# Fitting a minibinder to an Actinomycetota response regulator

This site on a response regulator from Actinomycetota posed a mixed chemical problem. Backbone groups, nonpolar side chains and flexible charged residues lay close together, so a binder had to cover greasy surface without stranding polar groups away from water.

Target sequence: MSDQWSVLVVDDEPPIRAELRYLLEQDERIGRVDEAGGATQAVEKILGSRPDVLFLDIQMPGTSGIKLAETLSNLKTPPVVVFVTAFAEYAATAFELDAVDYVLKPVETKRLEKALDKVATAMSARTPAPVAERVMRLSVERGGKRAFIPVSDIVYIEAKADYSSVITAAGSYLVNESISSLERRLAPQGFMRVHRSFLVNLDDVHDVEVSRSGLMDLKVERVDASVPVSRRRASEVKVRLGLA

Starting binder sequence: SYRERIRDRLTDEEWAENVNRALEMMEELGLIRIRGESVVLTKDQLIIFLYFLIQYMEEWAREQ

A model of the two together, with the target as the first chain:
Amino acid sequence: MSDQWSVLVVDDEPPIRAELRYLLEQDERIGRVDEAGGATQAVEKILGSRPDVLFLDIQMPGTSGIKLAETLSNLKTPPVVVFVTAFAEYAATAFELDAVDYVLKPVETKRLEKALDKVATAMSARTPAPVAERVMRLSVERGGKRAFIPVSDIVYIEAKADYSSVITAAGSYLVNESISSLERRLAPQGFMRVHRSFLVNLDDVHDVEVSRSGLMDLKVERVDASVPVSRRRASEVKVRLGLA
Amino acid sequence: SYRERIRDRLTDEEWAENVNRALEMMEELGLIRIRGESVVLTKDQLIIFLYFLIQYMEEWAREQ
């Protein structure tokens, strides 16, 4: 009883949720199975009951299952995620999010059993907040080749005319994404827009040089670089640092 | 925000006056020593500096 998993099934179609619940209840590793018809209800239930496992459809009214999974990776003990969806084209994105499995609808008993075996492996390796809380990866380019790097490796990001430059201790990478878009995506990971052209991980800041003319330059830990702070952003920097 | 709009209306000279006022308060309290054209603050000292800077910026705004 106490070693069984609690499960939340998130899908906007009641017959699909009911079918998946029925299949899940056939496995003795499964204890409670709860349901949510959309992302808002899912978030309420995840925060309220803290399910061990999340079966998640990607396409839902409102917020996508991809965005929900990204948000959940910031919890101390996030649920183990299995995507269950009609759409094959999101498999690479699911891998990026460290989902345990990606299951195409219609869900068959043997395929679900394989997914649950992977869940069992992930649960047995689980410690509070190791991978899912700290690691979110960003798709980047260097020398024309795509790579995925952990967000935790990123020191700062600088806007360029046609791209954003991502700076790590191992060197720089390119992202064909605006600094404004990156600001929104990386804010949960501790990044702050400190200047119109700069996004920085405040956890990497160790010193600030303040000139008598009022210029402020952040000194970052993992690279030999300075990041300017615009005067417009000074109040936000205070709030963010004071809350740490 | 209101505080952000206030900052946008200051001249460079008024901004620098408030920055220097905050640095001088920190020196008076013994938290830093001002020696040249710039001061290097630790992260903790930056928080204290920004506390004073924002307080002085708000004082400036009330006097307008």

The 64-residue binder presented two helices and a short strand between them. Each design carried mutations in the binder and was compared with the template, the best design up to that point. All structures and effects came from computer predictions, with no experiment to confirm them.

## The first helix and the loop before it

The first design changed Asp12 to Asn. In the binder's first helix, the aspartate had formed a salt bridge with target Arg231. Computed binding stayed about level, and the template was kept. Asn12 hydrogen-bonded to the same arginine, which suggests that a neutral polar group could stand in for the charge.

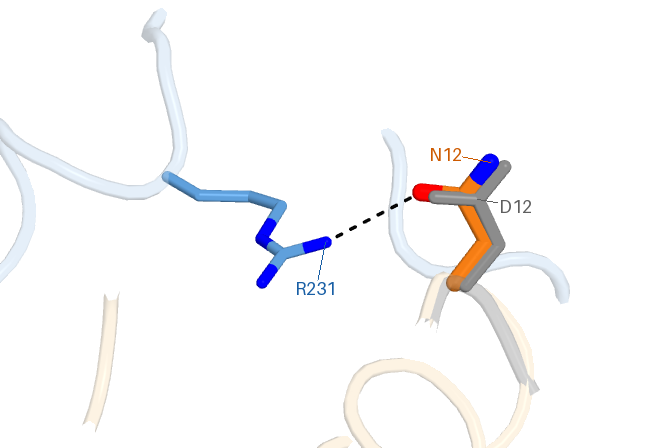
Asp12 to Asn beside target Arg231, with the old binder laid onto the new pose, the old side chain gray, the new one orange and the target residue blue. In every panel, a dashed line is a polar contact in that particular model; the text goes by what most predictions agree on, which may be fewer bonds.

One helical turn along, Ala16 to Leu replaced a methyl group that rested against target Ser213. By the model, this design was far less likely to bind, and it was dropped. No reliable bound arrangement emerged, but the space beside the target loop may have been too tight for leucine.

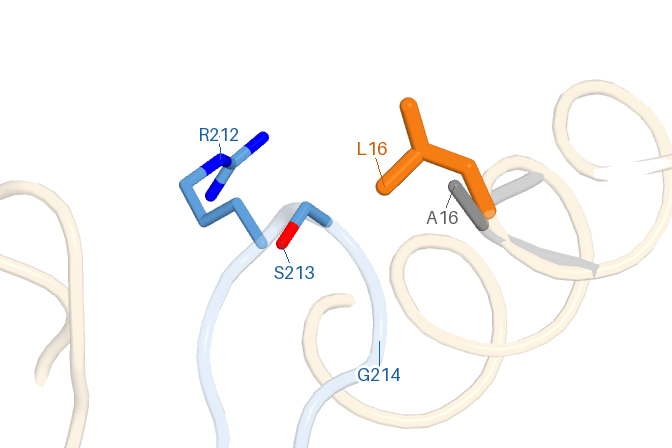
Ala16 to Leu, laid onto the template's pose near target Arg212, Ser213 and Gly214.

The next design combined Glu4 to Trp, Leu10 to Pro and Val39 to Ile. Glu4 had sat near the like charge of target Glu236, the Leu10 backbone had hydrogen-bonded to target Arg231, and Val39 had paired backbones with target Val210. Predicted affinity decreased sharply, and the template stayed. The model could not place the binder with confidence. Proline might have distorted the loop, or isoleucine crowded the strand, but no mutation was tested alone.

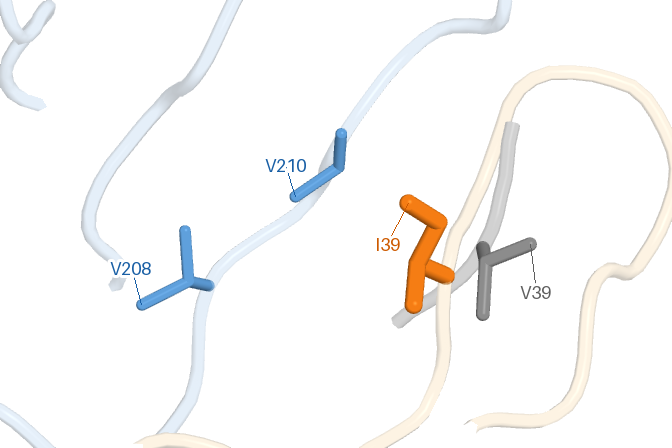
Val39 to Ile, laid onto the template's pose near target Val208 and Val210.

Thr11 to Ile altered a loop residue that only grazed target Arg231. The result was expected to be a much weaker binder and was set aside. Its placement was uncertain, and so faint a contact does not explain the loss. Threonine just ahead of a helix often caps it with its hydroxyl, so the damage may have been to the binder's own shape.

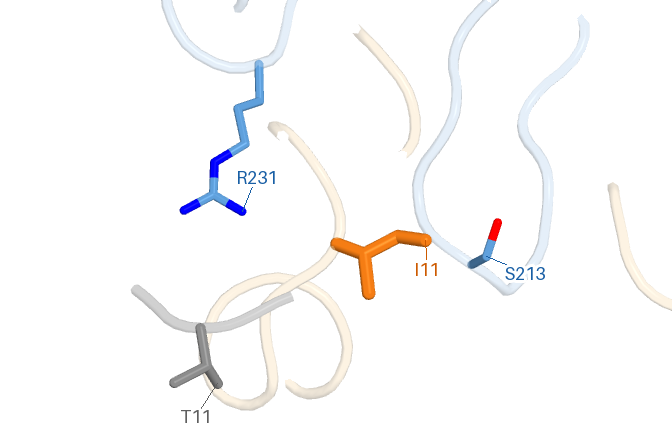
Thr11 to Ile, laid onto the template's pose near target Ser213 and Arg231.

## The second helix and the amino terminus

Leu46 to Phe changed a residue of the second helix that lay against target Val208 and Leu241. Computed binding went up greatly, and this design became the template. Phe46 kept those partners and also reached target Val210 and Met216, while binder Trp15 gained contact with Met216. The larger ring probably filled the nonpolar space between the target's strands and helix more completely.

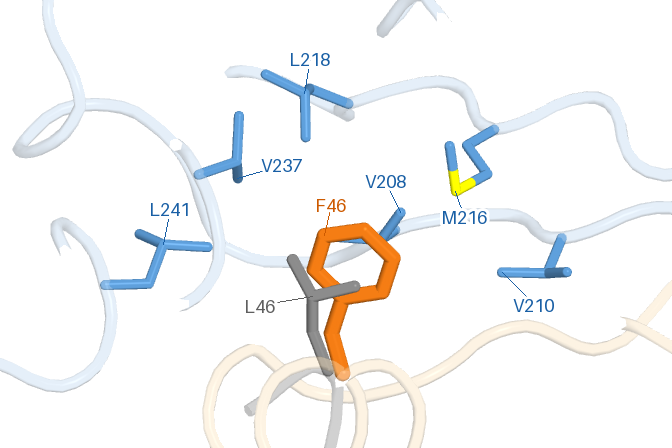
Leu46 to Phe among target Val208, Val210, Met216 and Leu241.

Val19 to Thr, Lys43 to Ser and Phe46 to Ala came together. Val19 had touched target Gly214, and Phe46 had occupied the space just described. Lys43 had hydrogen-bonded to the target backbone at Leu202 and Val205 while leaning on Val205 and Leu241. The model rated this design far less likely to bind, so it was discarded. It gave no dependable complex. Losing the ring is a plausible cause, though either of the other mutations could have contributed.

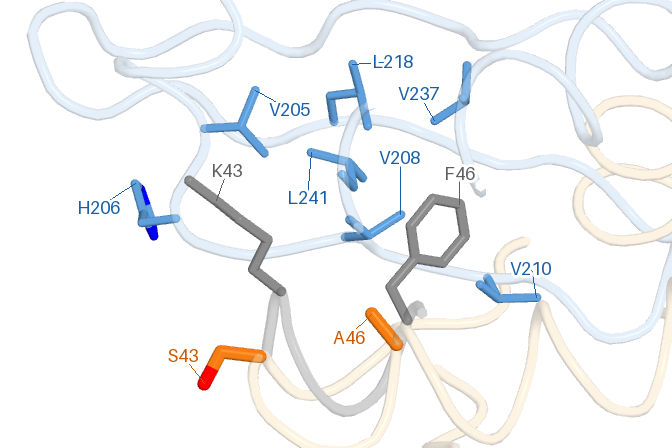
Lys43 to Ser and Phe46 to Ala, laid onto the template's pose near target Val205, Val208, Val210 and Leu241.

Near the amino terminus, Arg3 to Met replaced a residue with no consistent target partner. Predicted affinity was essentially unchanged, and Arg3 stayed. Met3 merely brushed target Ser235, presumably burying too little surface to matter.

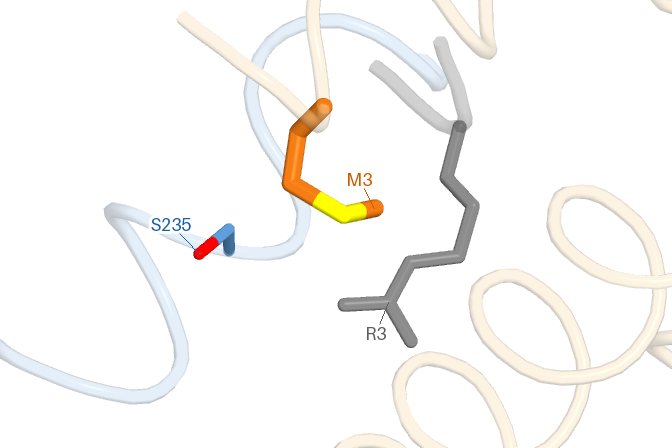
Arg3 to Met near target Ser235, with the old binder laid onto the new pose.

## Around the target's Arg212 loop

Another design joined Asp12 to Trp, Ile34 to Asp and Ser38 to Phe. Asp12 had paired with target Arg231, Ile34 had skimmed target Arg212, and Ser38 had hydrogen-bonded to target Glu209 while touching Ser211. Computed binding fell steeply, and none of the mutations was kept.

The binder shifted, setting Trp12 against target Leu215 and Arg231 and Phe38 against target Ser211, with Asp34 unengaged. The salt bridge at position 12 and the hydrogen bond at 38 were gone, as was binder Glu24's salt bridge to target Arg212. Bulky rings at small polar positions may have forced the shift, but the effects could not be separated.

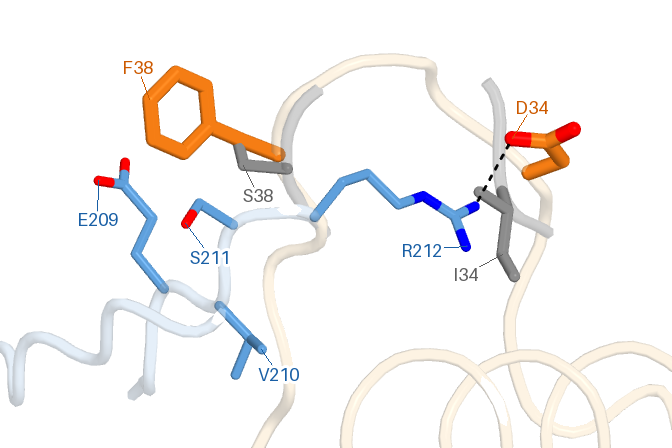
Ser38 to Phe and Ile34 to Asp along target Glu209 through Arg212, with the old binder laid onto the new pose.

Trp15 to Tyr, Ala16 to Glu and Asn20 to Gln all fell in the first helix. Trp15 had hydrogen-bonded to the backbone of target Gly214 and nestled against Gly214, Met216 and Arg231. Ala16 had touched target Ser213, and Asn20 had hydrogen-bonded to the backbone of target Arg212. This design was expected to be a far weaker binder and was rejected.

Tyr15 bonded to target Lys238 instead, Glu16 still met Ser213, and Gln20 hardly reached Arg212. Losing the hydrogen bonds to the target backbone probably loosened the hold on this loop.

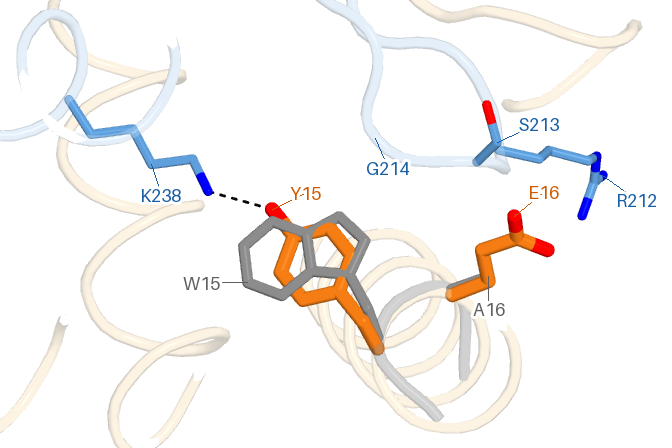
Trp15 to Tyr and Ala16 to Glu near target Ser213, Gly214 and Lys238, with the old binder laid onto the new pose.

Trp15 to Tyr was then made alone, again removing the indole from beside target Gly214, Met216 and Arg231. Predicted affinity decreased greatly, so tryptophan stayed. Tyr15 still lay against Gly214 and Arg231 but lacked the backbone hydrogen bond and the Met216 contact. This mutation was thus enough for a large loss, likely because tyrosine has a smaller ring and holds its hydrogen-bond donor in a different place.

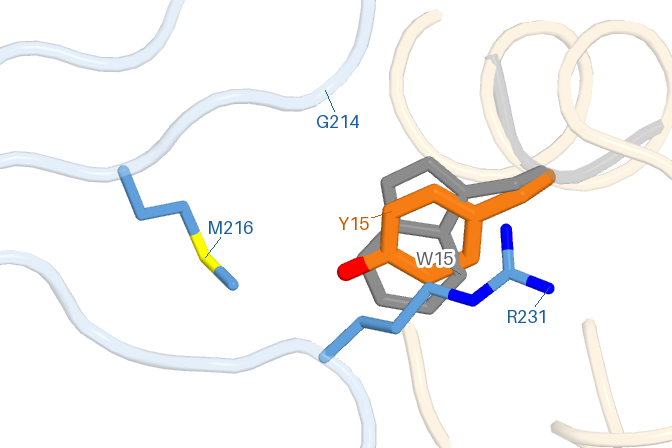
Trp15 to Tyr beside target Gly214, Met216 and Arg231, with the old binder laid onto the new pose.

## Against the target's helices

Leu50 to Met changed a second-helix residue that sat against target Val237 and Lys238. Computed binding went up, and the template now carried both Phe46 and Met50. The methionine touched target Ala234 and Lys238, and binder Phe46 and Ile47 also gained contact with Lys238, although binder Lys43 lost its hydrogen bonds to the target backbone. An unbranched, flexible side chain may have let the helices settle together better.

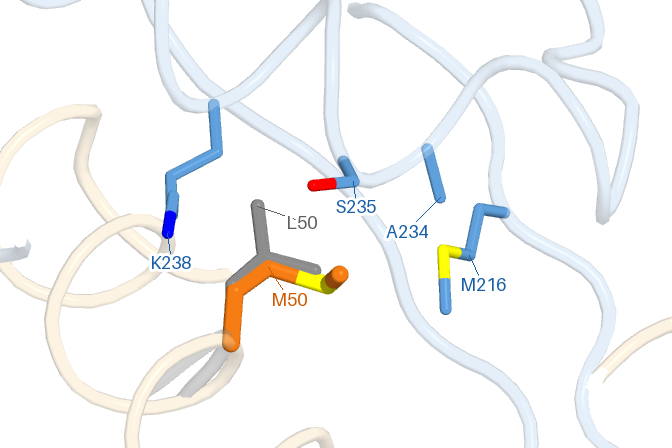
Leu50 to Met near target Met216, Ala234 and Lys238, with the old binder laid onto the new pose.

Ile47 to Thr put a smaller, polar residue where isoleucine had contacted target Asn74, Leu75 and Lys238. By the model, binding was about as likely as before, and the template stood. Thr47 retained only Lys238. Hydrogen bonds gained elsewhere, including those from binder Arg7 to target Arg231 and Ser235, may have offset the lost packing.

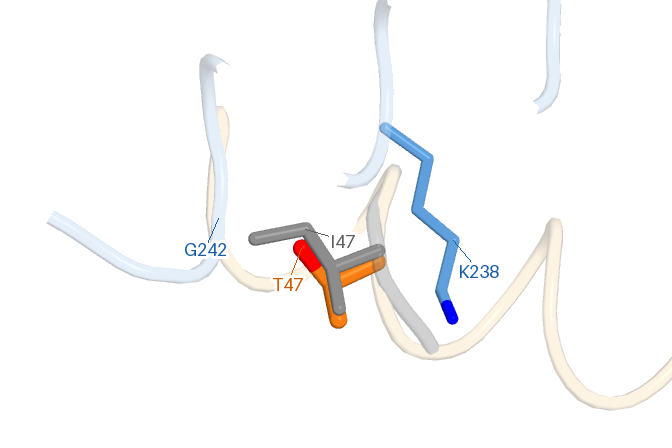
Ile47 to Thr near target Lys238 and Gly242, with the old binder laid onto the new pose.

Phe52 to Thr removed a ring in glancing contact with target Thr40. Predicted affinity held about steady, and the mutation was not adopted. Thr52 had no lasting partner, and some outlying contacts disappeared, such as binder Ile48 against target Val43. That patch apparently contributed little.

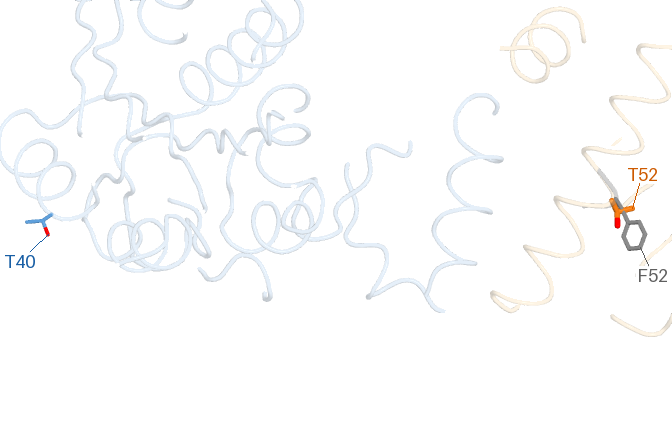
Phe52 to Thr beside target Thr40.

The next design combined Arg7 to Val, Ile54 to Glu and Glu58 to Arg. Arg7 had lain against target Arg231, Ile54 had lightly touched target Ser235 and Lys238, and Glu58 had formed a salt bridge with target Lys67. It was expected to be a stronger binder, and all three mutations entered the template.

Val7 rested on target Arg231 and Arg232, Glu54 formed a hydrogen bond with target Ser235 and a salt bridge with Lys238, and Arg58 had no regular partner. Removing a positive charge beside the arginines and adding a negative one near the lysine could both suit this basic helix, but neither was tested alone.

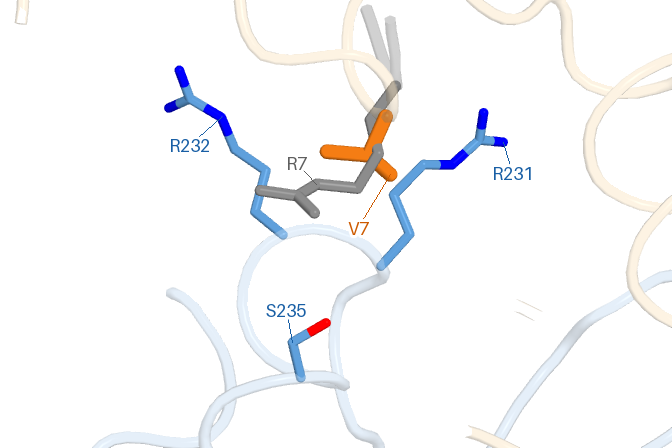
Arg7 to Val near target Arg231, Arg232 and Ser235.

Ile47 to Thr was repeated on this template, where isoleucine touched target Lys238 and Leu241. Computed binding again scarcely moved, and Ile47 remained. Thr47 kept Lys238 but lost Leu241. Tolerance in both backgrounds suggests that this position did not need a large nonpolar side chain.

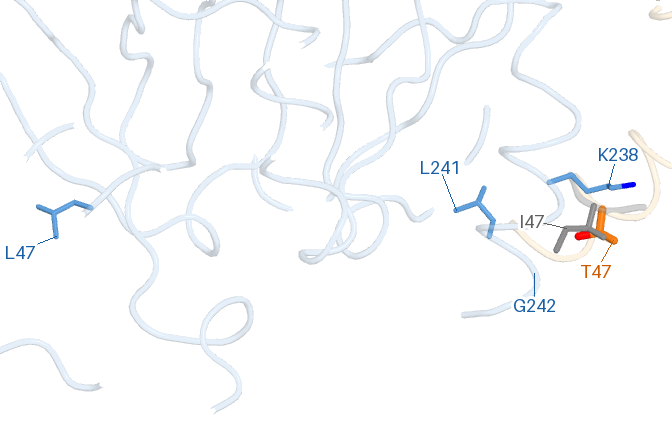
Ile47 to Thr near target Leu47, Lys238, Leu241 and Gly242.

## The paired strands and the flanking helices

Leu41 to Lys changed a strand residue that paired backbones with target Val208 and pressed against Val210. The design was far less likely to bind, by the model, and was dropped. Lys41 only skirted target Asp207 through Glu209, binder Val40 now paired with target Val210, and binder Trp15 lost its hold on Gly214. The strand seems to have slipped out of register, perhaps because burying a charge in leucine's place was too costly.

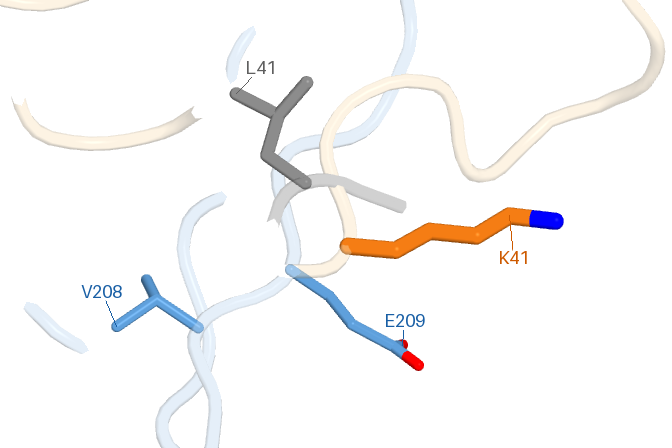
Leu41 to Lys beside target Val208 and Glu209, with the old binder laid onto the new pose.

Glu54 to Trp replaced the carboxylate that engaged target Ser235 and Lys238. Predicted affinity was about the same, and Glu54 was kept. Trp54 made no persistent contact, while binder Glu4 gained a salt bridge to target Arg232. Either that compensated, or Glu54 mattered less than its contacts implied.

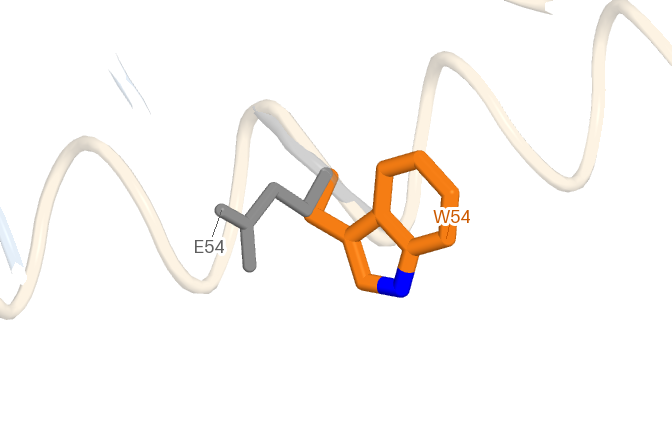
Glu54 to Trp, with the old binder laid onto the new pose and no target residue near enough to draw.

Glu24 to Tyr altered a first-helix residue that, in this template, only just reached target Arg212. Computed binding showed no real change, and the template was retained. Tyr24 had no stable target contact, consistent with a minor role for this position.

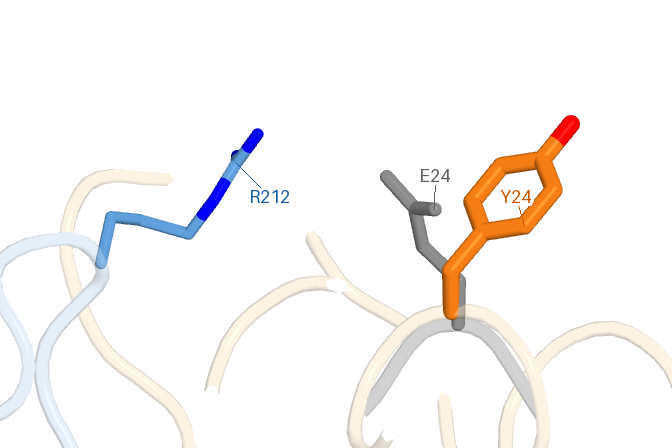
Glu24 to Tyr near target Arg212.

## The interface as a whole

The best design carried Arg7 to Val, Leu46 to Phe, Leu50 to Met, Ile54 to Glu and Glu58 to Arg. Its interface was modelled with confidence, and it was expected to be a far stronger binder than the start.

Its sequence: SYRERIVDRLTDEEWAENVNRALEMMEELGLIRIRGESVVLTKDQFIIFMYFLEQYMREWAREQ

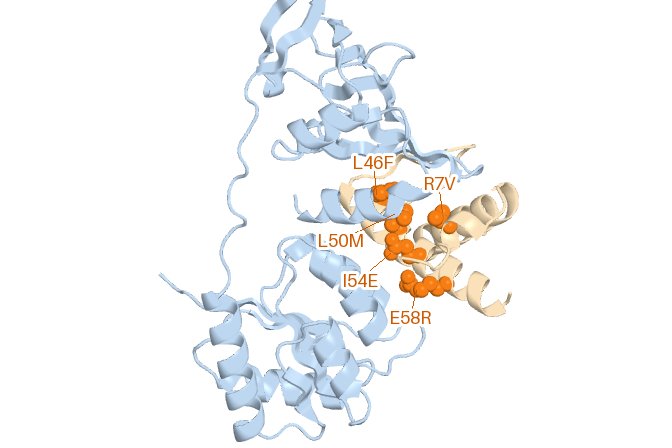
The whole final complex, with the target pale blue, the binder pale orange and side chains that differ from the start as orange spheres.

The predictions favored a binder that paired the backbone of residues 37, 39 and 41 with target Arg212, Val210 and Val208, and covered the adjoining surface with nonpolar side chains. That meant leucine at 41, phenylalanine at 46 and flexible methionine at 50. In and just before the first helix, they favored tryptophan at 15 for its bond to target Gly214, a small residue at 16 and threonine at 11. Either Asp or Asn served at 12. Valine at 7 and glutamate at 54 looked suited to the target's basic helix, but were favored only as a set with Arg58.

The model tolerated the single substitutions tried at binder positions 3, 24, 47, 52 and 54. It argued against a charge at 41, bulk at 16, tyrosine at 15 and isoleucine at 11. With less certainty, since they came alongside other mutations, it also disfavored alanine at 46, proline at 10 and large rings at 12 and 38.